Substitutions in a nanobody designed against an Oceanithermus AIG2-like protein

The target was the gamma-glutamylcyclotransferase AIG2-like domain-containing protein from Oceanithermus, possibly a single domain of it: MEVAGVFAYGSLLPGERYHAVARRAGLLRRTPARLEGHRLYALPAGYPAAVPGAGAVEGELFEFRDLEAALRVLDRFEAADGLYRRVVVRVKTPAGVRRAWAYLAEAAAVARRGGVPWPSGRWRGRRA

The starting binder was a 118-residue nanobody (VHH): EVQLVESGGGLVQPGGSLTLSCAASGFTVSSHLMAWYRQAPGKKRELVAAILPDGNTNYMDSVKGRFTISRDNAKNSVYLQMNSLRAEDTAVYYCARHGANPRGGVSWGQGTLVTVSS

Backbone model:
């Protein structure tokens, strides 16, 4: 199964601060997607991190005109934080399971940054 | 000095409502992740609701649809509106400020007791 794209669950999502980075990387298509076996945390600095664990994270599968080129852009963007590692995951979409890259954190790193559980698993939350 | 003062707790019947308030001083509530936690006897303190500086909110599943976190930047206060209260909501409720730096601590209020009983 080929890697279809990138699973976005945070600041790259539409309406979030850095969605323009995904568009600049050649974003072609977005599909609702769910990453099981992972838990979402909010960092007090204002952005999320997903870690392995019981739960699910809601997001979108982003497909790009040129995935390798897109990953170069996204890796540089995500590397600035030093928190995330890019790994291949399986995500559920309406059309079935797809393989995707995801930028994930380790539980210890999230704990050191004061991560707060985000139980819904969905970063696109409600207005205050 | 950072201070968080909770108020609004009390005794209420099942199905009732309460509004908890958290008056903050020494910092601006809109600049931090603010949250309500609760702790029932014999249980660990658990997150109830959180609000980010950008206004994004999240809730534990058991309170979603019944509780609403909000803030008033002019009064530098955070609120928890609790509706359709149930006996399992009985706990001491704490307002919390989460620090933004990598080693940021949590500043806690003294807590306010909510008792839901017939």
């Amino acid at each position: 199964m080929e890697v279809a794209g990138v699973f976005a669950y945070g600041s790259l999502l539409p309406g979030e601060r850095y969605h323009a980075v995904a568009r600049r990387a050649g974003l072609l298509r977005r599909t609702p997607a769910r990453l099981e076996g992972h838990r979402l945390y909010a960092l007090p600095a204002g952005y999320p991190a997903a870690v392995p664990g019981a739960g699910a994270v809601e997001g979108e599968l982003f497909e790009f005109r040129d995935l390798e080129a897109a990953l170069r852009v996204l890796d540089r963007f995500e590397a600035a934080d030093g928190l995330y590692r890019r790994v291949v995951v399986r995500v559920k979409t309406p059309a079935g399971v797809r393989r995707a890259w995801a930028y994930l954190a380790e539980a210890a790193a999230v704990a050191r940054r004061g991560g707060v559980p985000w139980p819904s698993g969905r970063w696109r939350g409600r207005r205050a | 000095e950072v201070q968080l003062v909770e108020s609004g707790g009390g005794l209420v019947q099942p199905g009732g409502s309460l509004t908890l308030s958290c008056a903050a001083s020494g910092f601006t509530v809109s600049s931090h992740l603010m949250a309500w936690y609760r702790q029932a006897p014999g249980k660990k303190r658990e997150l109830v609701a959180a609000i980010l500086p950008d206004g994004n909110t999240n809730y534990m599943d058991s309170v979603k649809g019944r509780f609403t976190i909000s803030r008033d930047n002019a009064k530098n206060s955070v609120y928890l509106q609790m509706n359709s209260l149930r006996a399992e909501d009985t706990a001491v409720y704490y307002c919390a400020r989460h620090g933004a730096n990598p080693r940021g601590g949590v500043s806690w209020g003294q807590g306010t007791l909510v008792t839901v009983s017939s």

The site lay mostly on target loops, at Pro44 and along the C-terminal stretch from Gly114 to Arg127, bordered by Ala42 and Leu43 in a strand and Arg112 and Arg113 in a helix. Numbering is sequential along each chain and follows no antibody scheme. All structures and effects on binding described here were predicted by computation, and none was measured.

In the starting binder, Leu33 in CDR1 and His98 in CDR3 rested against target Pro44 and Val116, while framework Leu47 met target Val116 and Pro119. In CDR2, Leu52 lay against target Trp118 and Trp123, Asn56 hydrogen-bonded to the Trp123 backbone, and Asn58 touched Trp118 while hydrogen-bonding to target Ser120. Binder Asp54 sat near the similarly charged target Glu16. Each round made one substitution in the best binder so far, called the reference, and was judged against it.

Round 1 changed asparagine 56 to glycine and was predicted to boost binding greatly. The hydrogen bond to target Trp123 disappeared, and the glycine only grazed target Trp118, Arg126 and Arg127. Nearby, however, binder Asp54 gained salt bridges to both arginines and packed against Arg127. Glycine probably allowed CDR2 to settle against this positively charged segment, a gain that outweighed the lost bond. The variant became the reference.

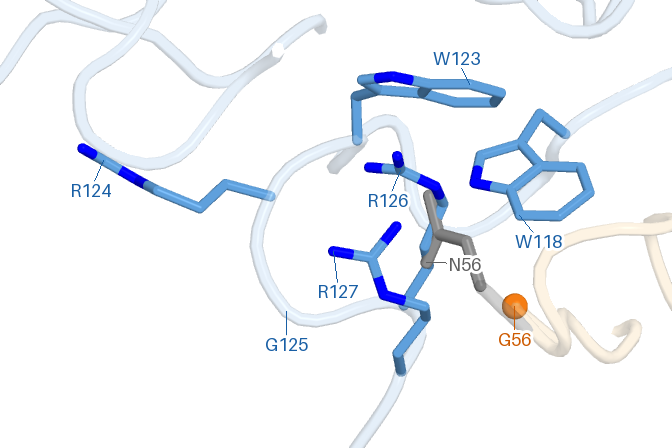
Asparagine 56 to glycine, with the old side chain in gray, the new residue in orange and target residues, including Trp118, Trp123, Arg126 and Arg127, in blue. Throughout, dashed lines are the polar contacts of just the one model drawn; only those that persist from model to model count as bonds in the text.

In round 2, proline 102 to tryptophan in CDR3 was predicted to diminish binding. The proline had rested on target Arg113, and the tryptophan reached Arg112 as well. Wider contact with these flexible, charged side chains may not have repaid the loss of proline's restraint on the loop. Pro102 was retained.

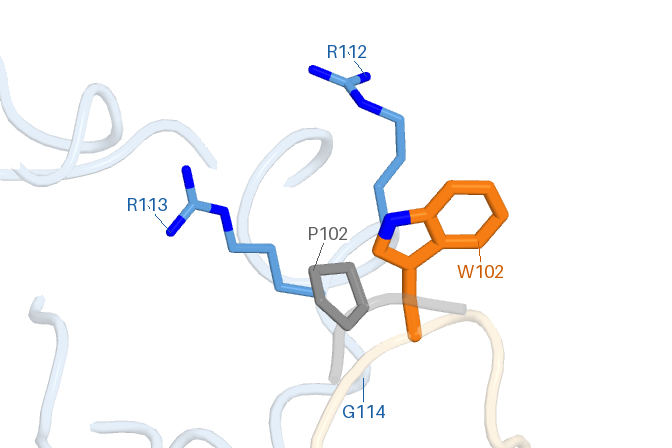
Proline 102 to tryptophan, beside target Arg112, Arg113 and Gly114.

Asparagine 58 to lysine, in round 3, was predicted to diminish binding sharply. This CDR2 asparagine had packed against target Trp118 and hydrogen-bonded to the backbone and side chain of Ser120. The lysine variant could not be placed reliably on the target, so its contacts were unknown. A long, positively charged side chain was plausibly a poor substitute for a short amide that can both donate and accept hydrogen bonds.

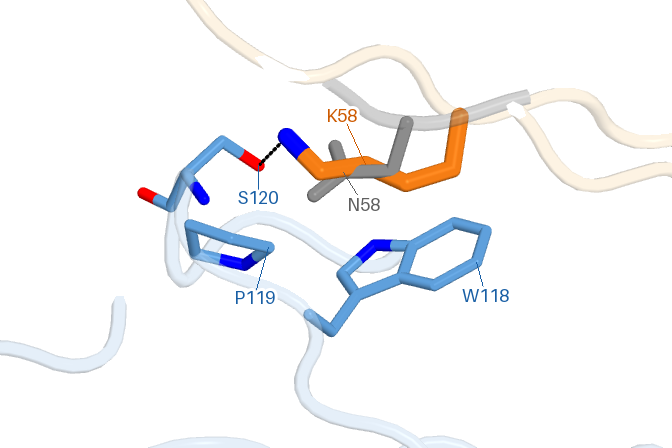
Asparagine 58 to lysine, with target Trp118, Pro119 and Ser120.

Round 4 took asparagine 58 to methionine, which also greatly diminished predicted binding. Methionine lay against target Trp118 and Pro119 but made no hydrogen bonds to Ser120, and binder Leu47 lost its contact with target Pro117. Nonpolar packing apparently could not replace the polar interactions, and Asn58 stayed.

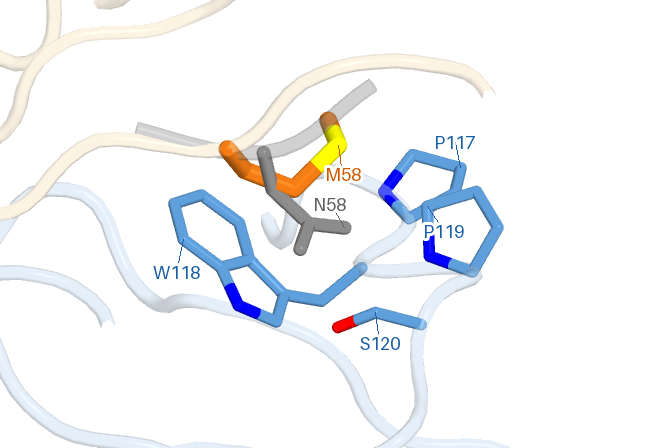
Asparagine 58 to methionine, alongside target Pro117 through Ser120.

Glycine 56 to tryptophan followed in round 5 and was predicted to diminish binding severely. Where glycine had lightly touched target Trp118, Arg126 and Arg127, tryptophan gave no dependable model of the complex. Its large indole ring may have obstructed the close approach of CDR2 to the arginines. The reference was unchanged.

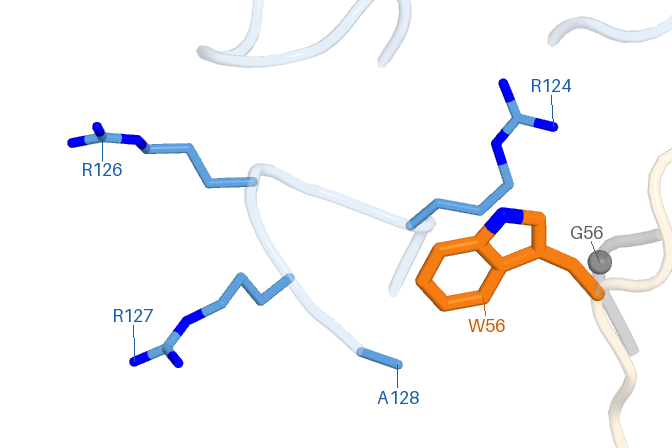
Glycine 56 to tryptophan, near target Arg124, Arg126, Arg127 and Ala128.

In round 6, asparagine 58 to glycine diminished predicted binding. The hydrogen bonds to target Ser120 were lost, and only a faint contact with Trp118 remained. Binder Lys64 also ceased to lie near target Arg122, but any relief of repulsion between those positive charges seemed too small to offset the missing amide. The substitution was dropped.

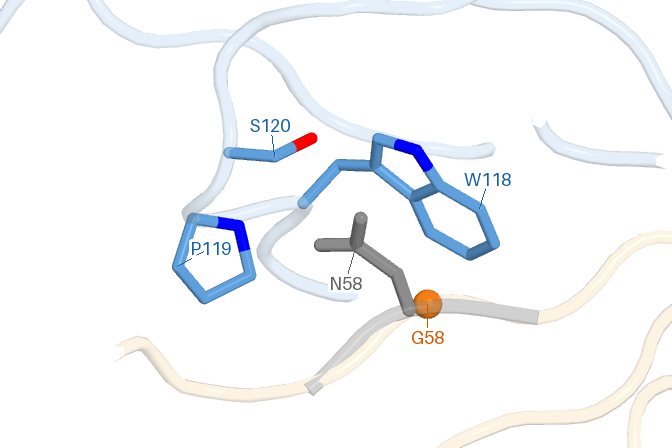
Asparagine 58 to glycine, with target Trp118, Pro119 and Ser120.

Changing glycine 56 to tyrosine in round 7 was predicted to diminish binding by a wide margin. The glancing contacts of glycine with target Trp118, Arg126 and Arg127 gave way to a complex too uncertain to interpret. As with tryptophan, the result suggested that this part of CDR2 could not accommodate an aromatic ring.

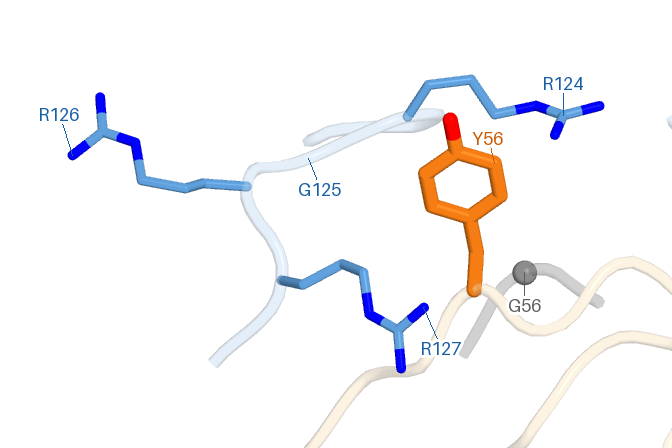
Glycine 56 to tyrosine, beside target Arg124 through Arg127.

Round 8, threonine 57 to glycine in CDR2, was predicted to diminish binding. Either residue formed a backbone-to-backbone hydrogen bond with target Arg126, so the contacts did not explain the difference. One possibility was that threonine, whose branched side chain favors an extended backbone, held the segment in position better than flexible glycine. Thr57 was kept.

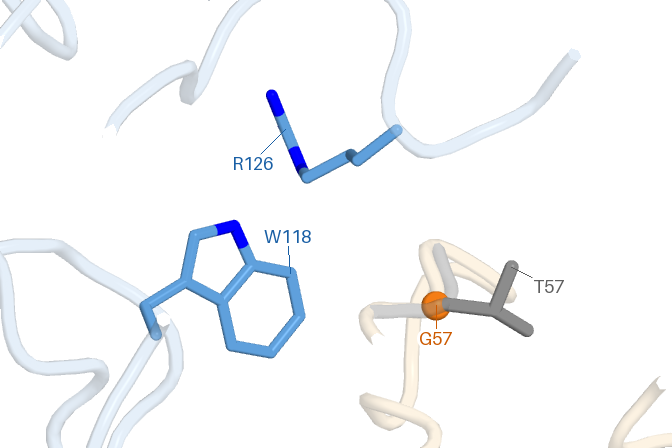
Threonine 57 to glycine, with target Trp118 and Arg126.

In round 9, glycine 56 to alanine strongly diminished predicted binding. Although only a methyl group was added where glycine had skimmed target Trp118, Arg126 and Arg127, no credible bound arrangement emerged. Bulk alone seemed an incomplete explanation, since the larger asparagine had been accommodated in the starting design. The loop may need a backbone conformation that glycine adopts readily and asparagine tolerates, but that strains most other residues. Gly56 remained.

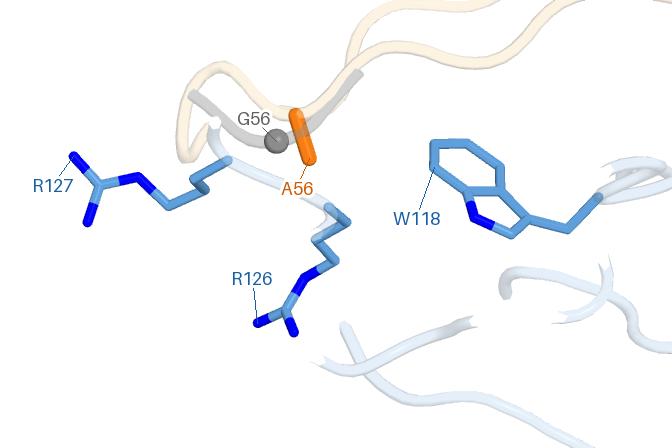
Glycine 56 to alanine, near target Trp118, Arg126 and Arg127.

Tyrosine 59 to phenylalanine, in round 10, left predicted binding essentially unchanged. At this CDR2 position either ring made only marginal contact with target Pro119, suggesting that the hydroxyl contributed little to the interface. The reference kept its tyrosine.

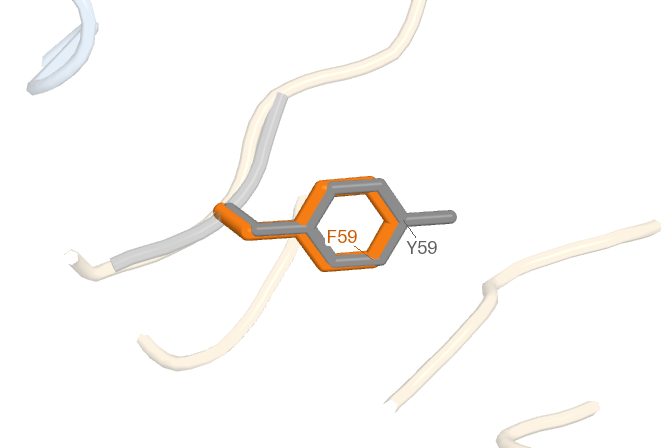
Tyrosine 59 to phenylalanine, with no target residue close enough to be drawn.

Round 11 changed glycine 99 to threonine in CDR3 and was predicted to boost binding. Like glycine, threonine scarcely touched target Pro44, so direct contact did not account for the gain. Elsewhere, binder Lys64 no longer lay close to the like-charged target Arg122. Reduced repulsion or a less flexible CDR3 might have contributed, although neither was established. This variant, carrying Gly56 and Thr99, became the reference.

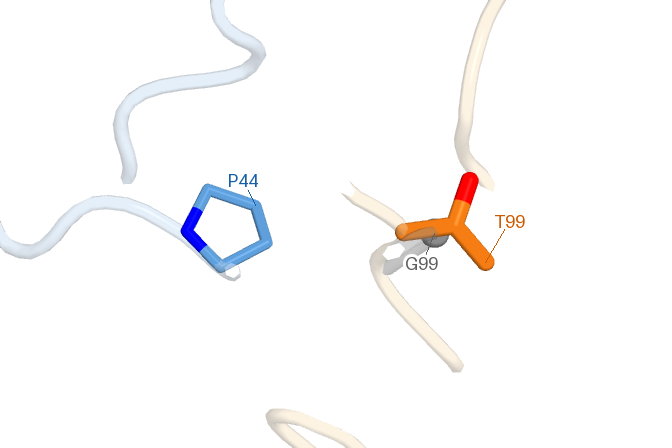
Glycine 99 to threonine, beside target Pro44.

With aspartate 54 to threonine in round 12, binding was predicted to diminish steeply. In the reference, this CDR2 aspartate formed a salt bridge with target Arg126 and leaned against Arg127. The threonine variant had no trustworthy placement on the target. A neutral side chain cannot form a salt bridge, which pointed to the negative charge as an important anchor, and Asp54 was retained.

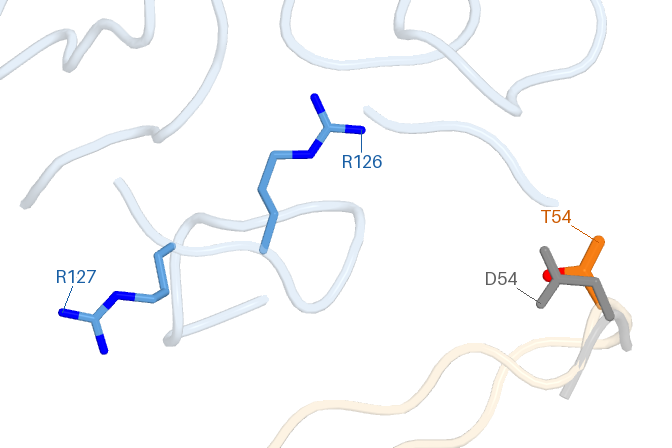
Aspartate 54 to threonine, with target Arg126 and Arg127.

Asparagine 58 to serine was predicted to diminish binding in round 13. Serine preserved the packing against target Trp118 but not the hydrogen bonds to Ser120. Polarity alone thus appeared insufficient, probably because the shorter side chain could not reach the amide's partners. The reference stood.

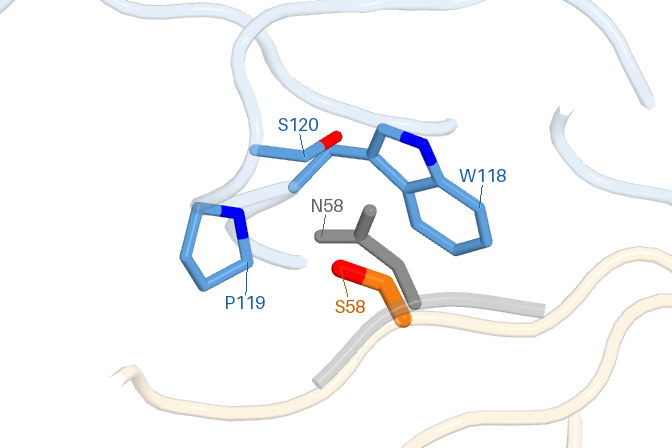
Asparagine 58 to serine, alongside target Trp118, Pro119 and Ser120.

Round 14 repeated asparagine 58 to glycine, now in the reference containing Thr99, and predicted binding was greatly diminished. Again the bonds to target Ser120 vanished and Trp118 was only brushed. The penalty was larger than in round 6, although the local changes were alike. Possibly the separation of binder Lys64 from target Arg122 had softened the earlier loss, a benefit that this reference already had.

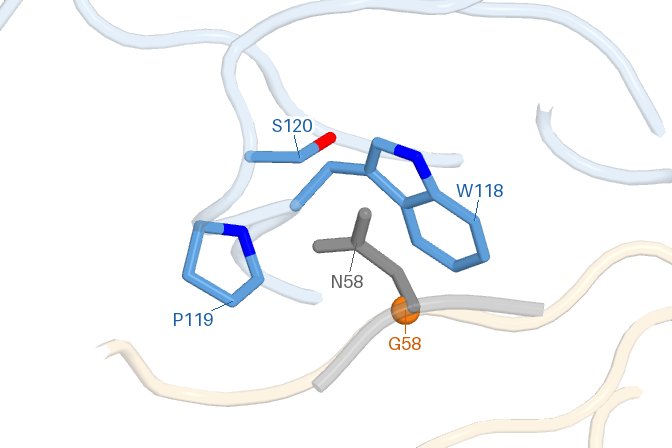
Asparagine 58 to glycine in the Thr99 binder, with target Trp118, Pro119 and Ser120.

In round 15, leucine 33 to phenylalanine in CDR1 was predicted to diminish binding heavily. The ring kept leucine's contacts with target Pro44 and Val116 and added Ala42, but binder Leu47 came away from target Pro117. The larger, more rigid side chain may have shifted the binder and disturbed neighboring packing. Leu33 stayed in place.

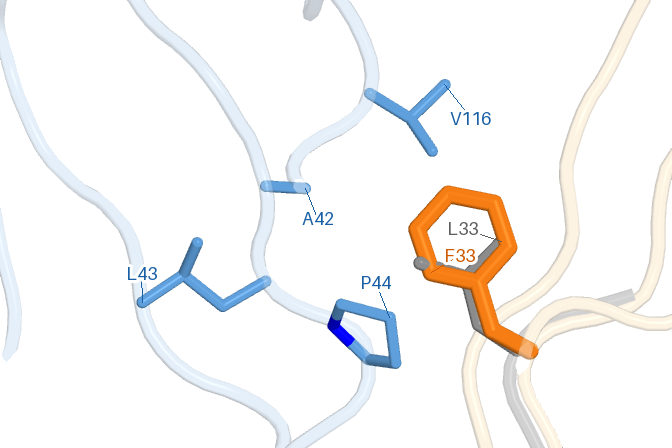
Leucine 33 to phenylalanine, near target Ala42, Leu43, Pro44 and Val116.

Alanine 50 to valine in CDR2, tested in round 16, was predicted to boost binding. Alanine had hardly reached target Trp118, whereas valine packed against it. Binder Asn58 also gained contact with target Pro119, while binder His98 lost contact with target Pro44. The added methyl groups probably filled spare room beside the indole ring. The variant was adopted as the reference.

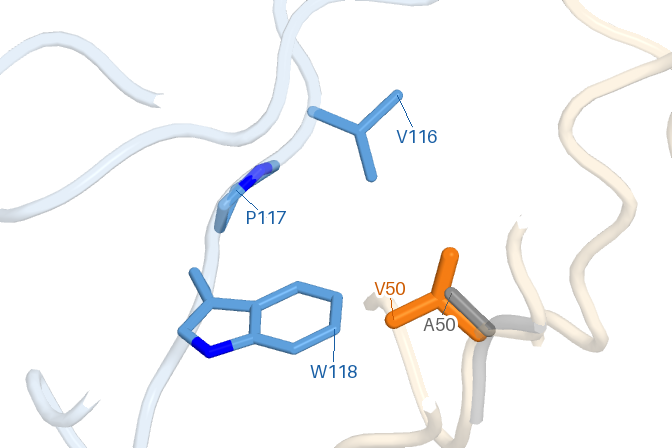
Alanine 50 to valine, with target Val116, Pro117 and Trp118.

Round 17 changed asparagine 58 to phenylalanine, which was predicted to diminish binding drastically. The asparagine had fitted against target Trp118 and Pro119 while hydrogen-bonding to Ser120, and its replacement yielded no reliable complex. A phenyl ring cannot supply those bonds and may also have been too large for the space. The substitution was not kept.

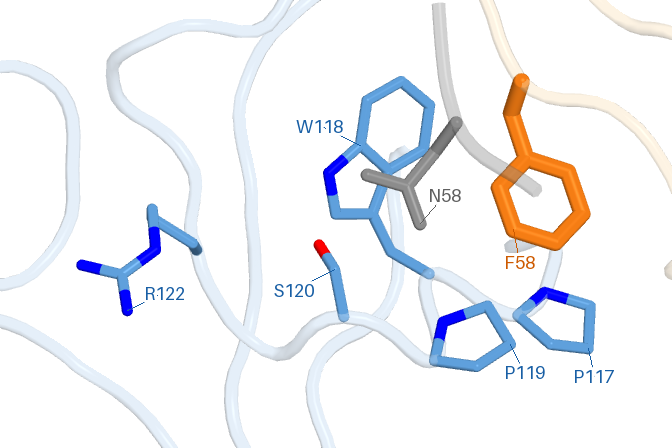
Asparagine 58 to phenylalanine, beside target Pro117 through Ser120 and Arg122.

The best design overall came from round 16 and combined Val50, Gly56 and Thr99. Its interface was modelled with confidence, and it was predicted to bind far better than the starting design.

Its sequence was: EVQLVESGGGLVQPGGSLTLSCAASGFTVSSHLMAWYRQAPGKKRELVAVILPDGGTNYMDSVKGRFTISRDNAKNSVYLQMNSLRAEDTAVYYCARHTANPRGGVSWGQGTLVTVSS

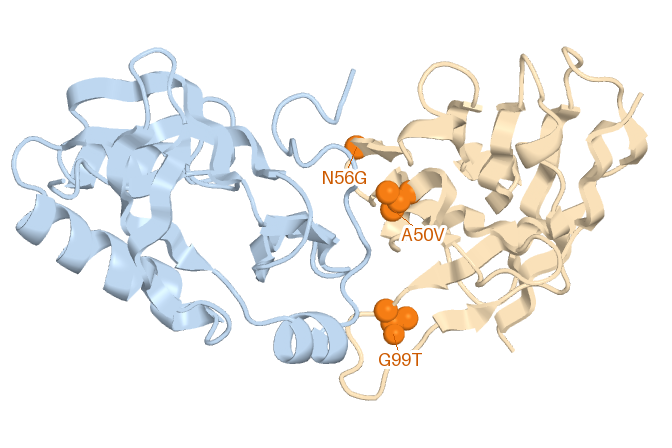
The whole final complex, with the target in pale blue, the binder in pale orange and the side chains that differ from the start as orange spheres.

Taken together, the predictions favored a binder that covered the target's nonpolar patch with moderately sized aliphatic side chains. Binder Leu33 met target Ala42, Pro44 and Val116, binder Leu47 met target Val116, Pro117 and Pro119, and binder Val50 and Leu52 shared target Trp118, with Leu52 also reaching Trp123. Binder His98 added contact with target Val116. Positions 47, 52 and 98 were never varied, so their roles rested on the modelled structure alone.

The favored polar contacts came from CDR2: a negatively charged aspartate at 54 for target Arg126 and Arg127, threonine at 57 with its backbone bonded to that of Arg126, and asparagine at 58 for target Ser120. Glycine was strongly preferred at binder position 56, whereas threonine was preferred over glycine at 57 and 99, and either tyrosine or phenylalanine served at 59. The predictions argued against adding a side chain at 56, removing the charge at 54, giving up the amide at 58, or placing a large aromatic residue at 33 or 102, even where it touched more of the target.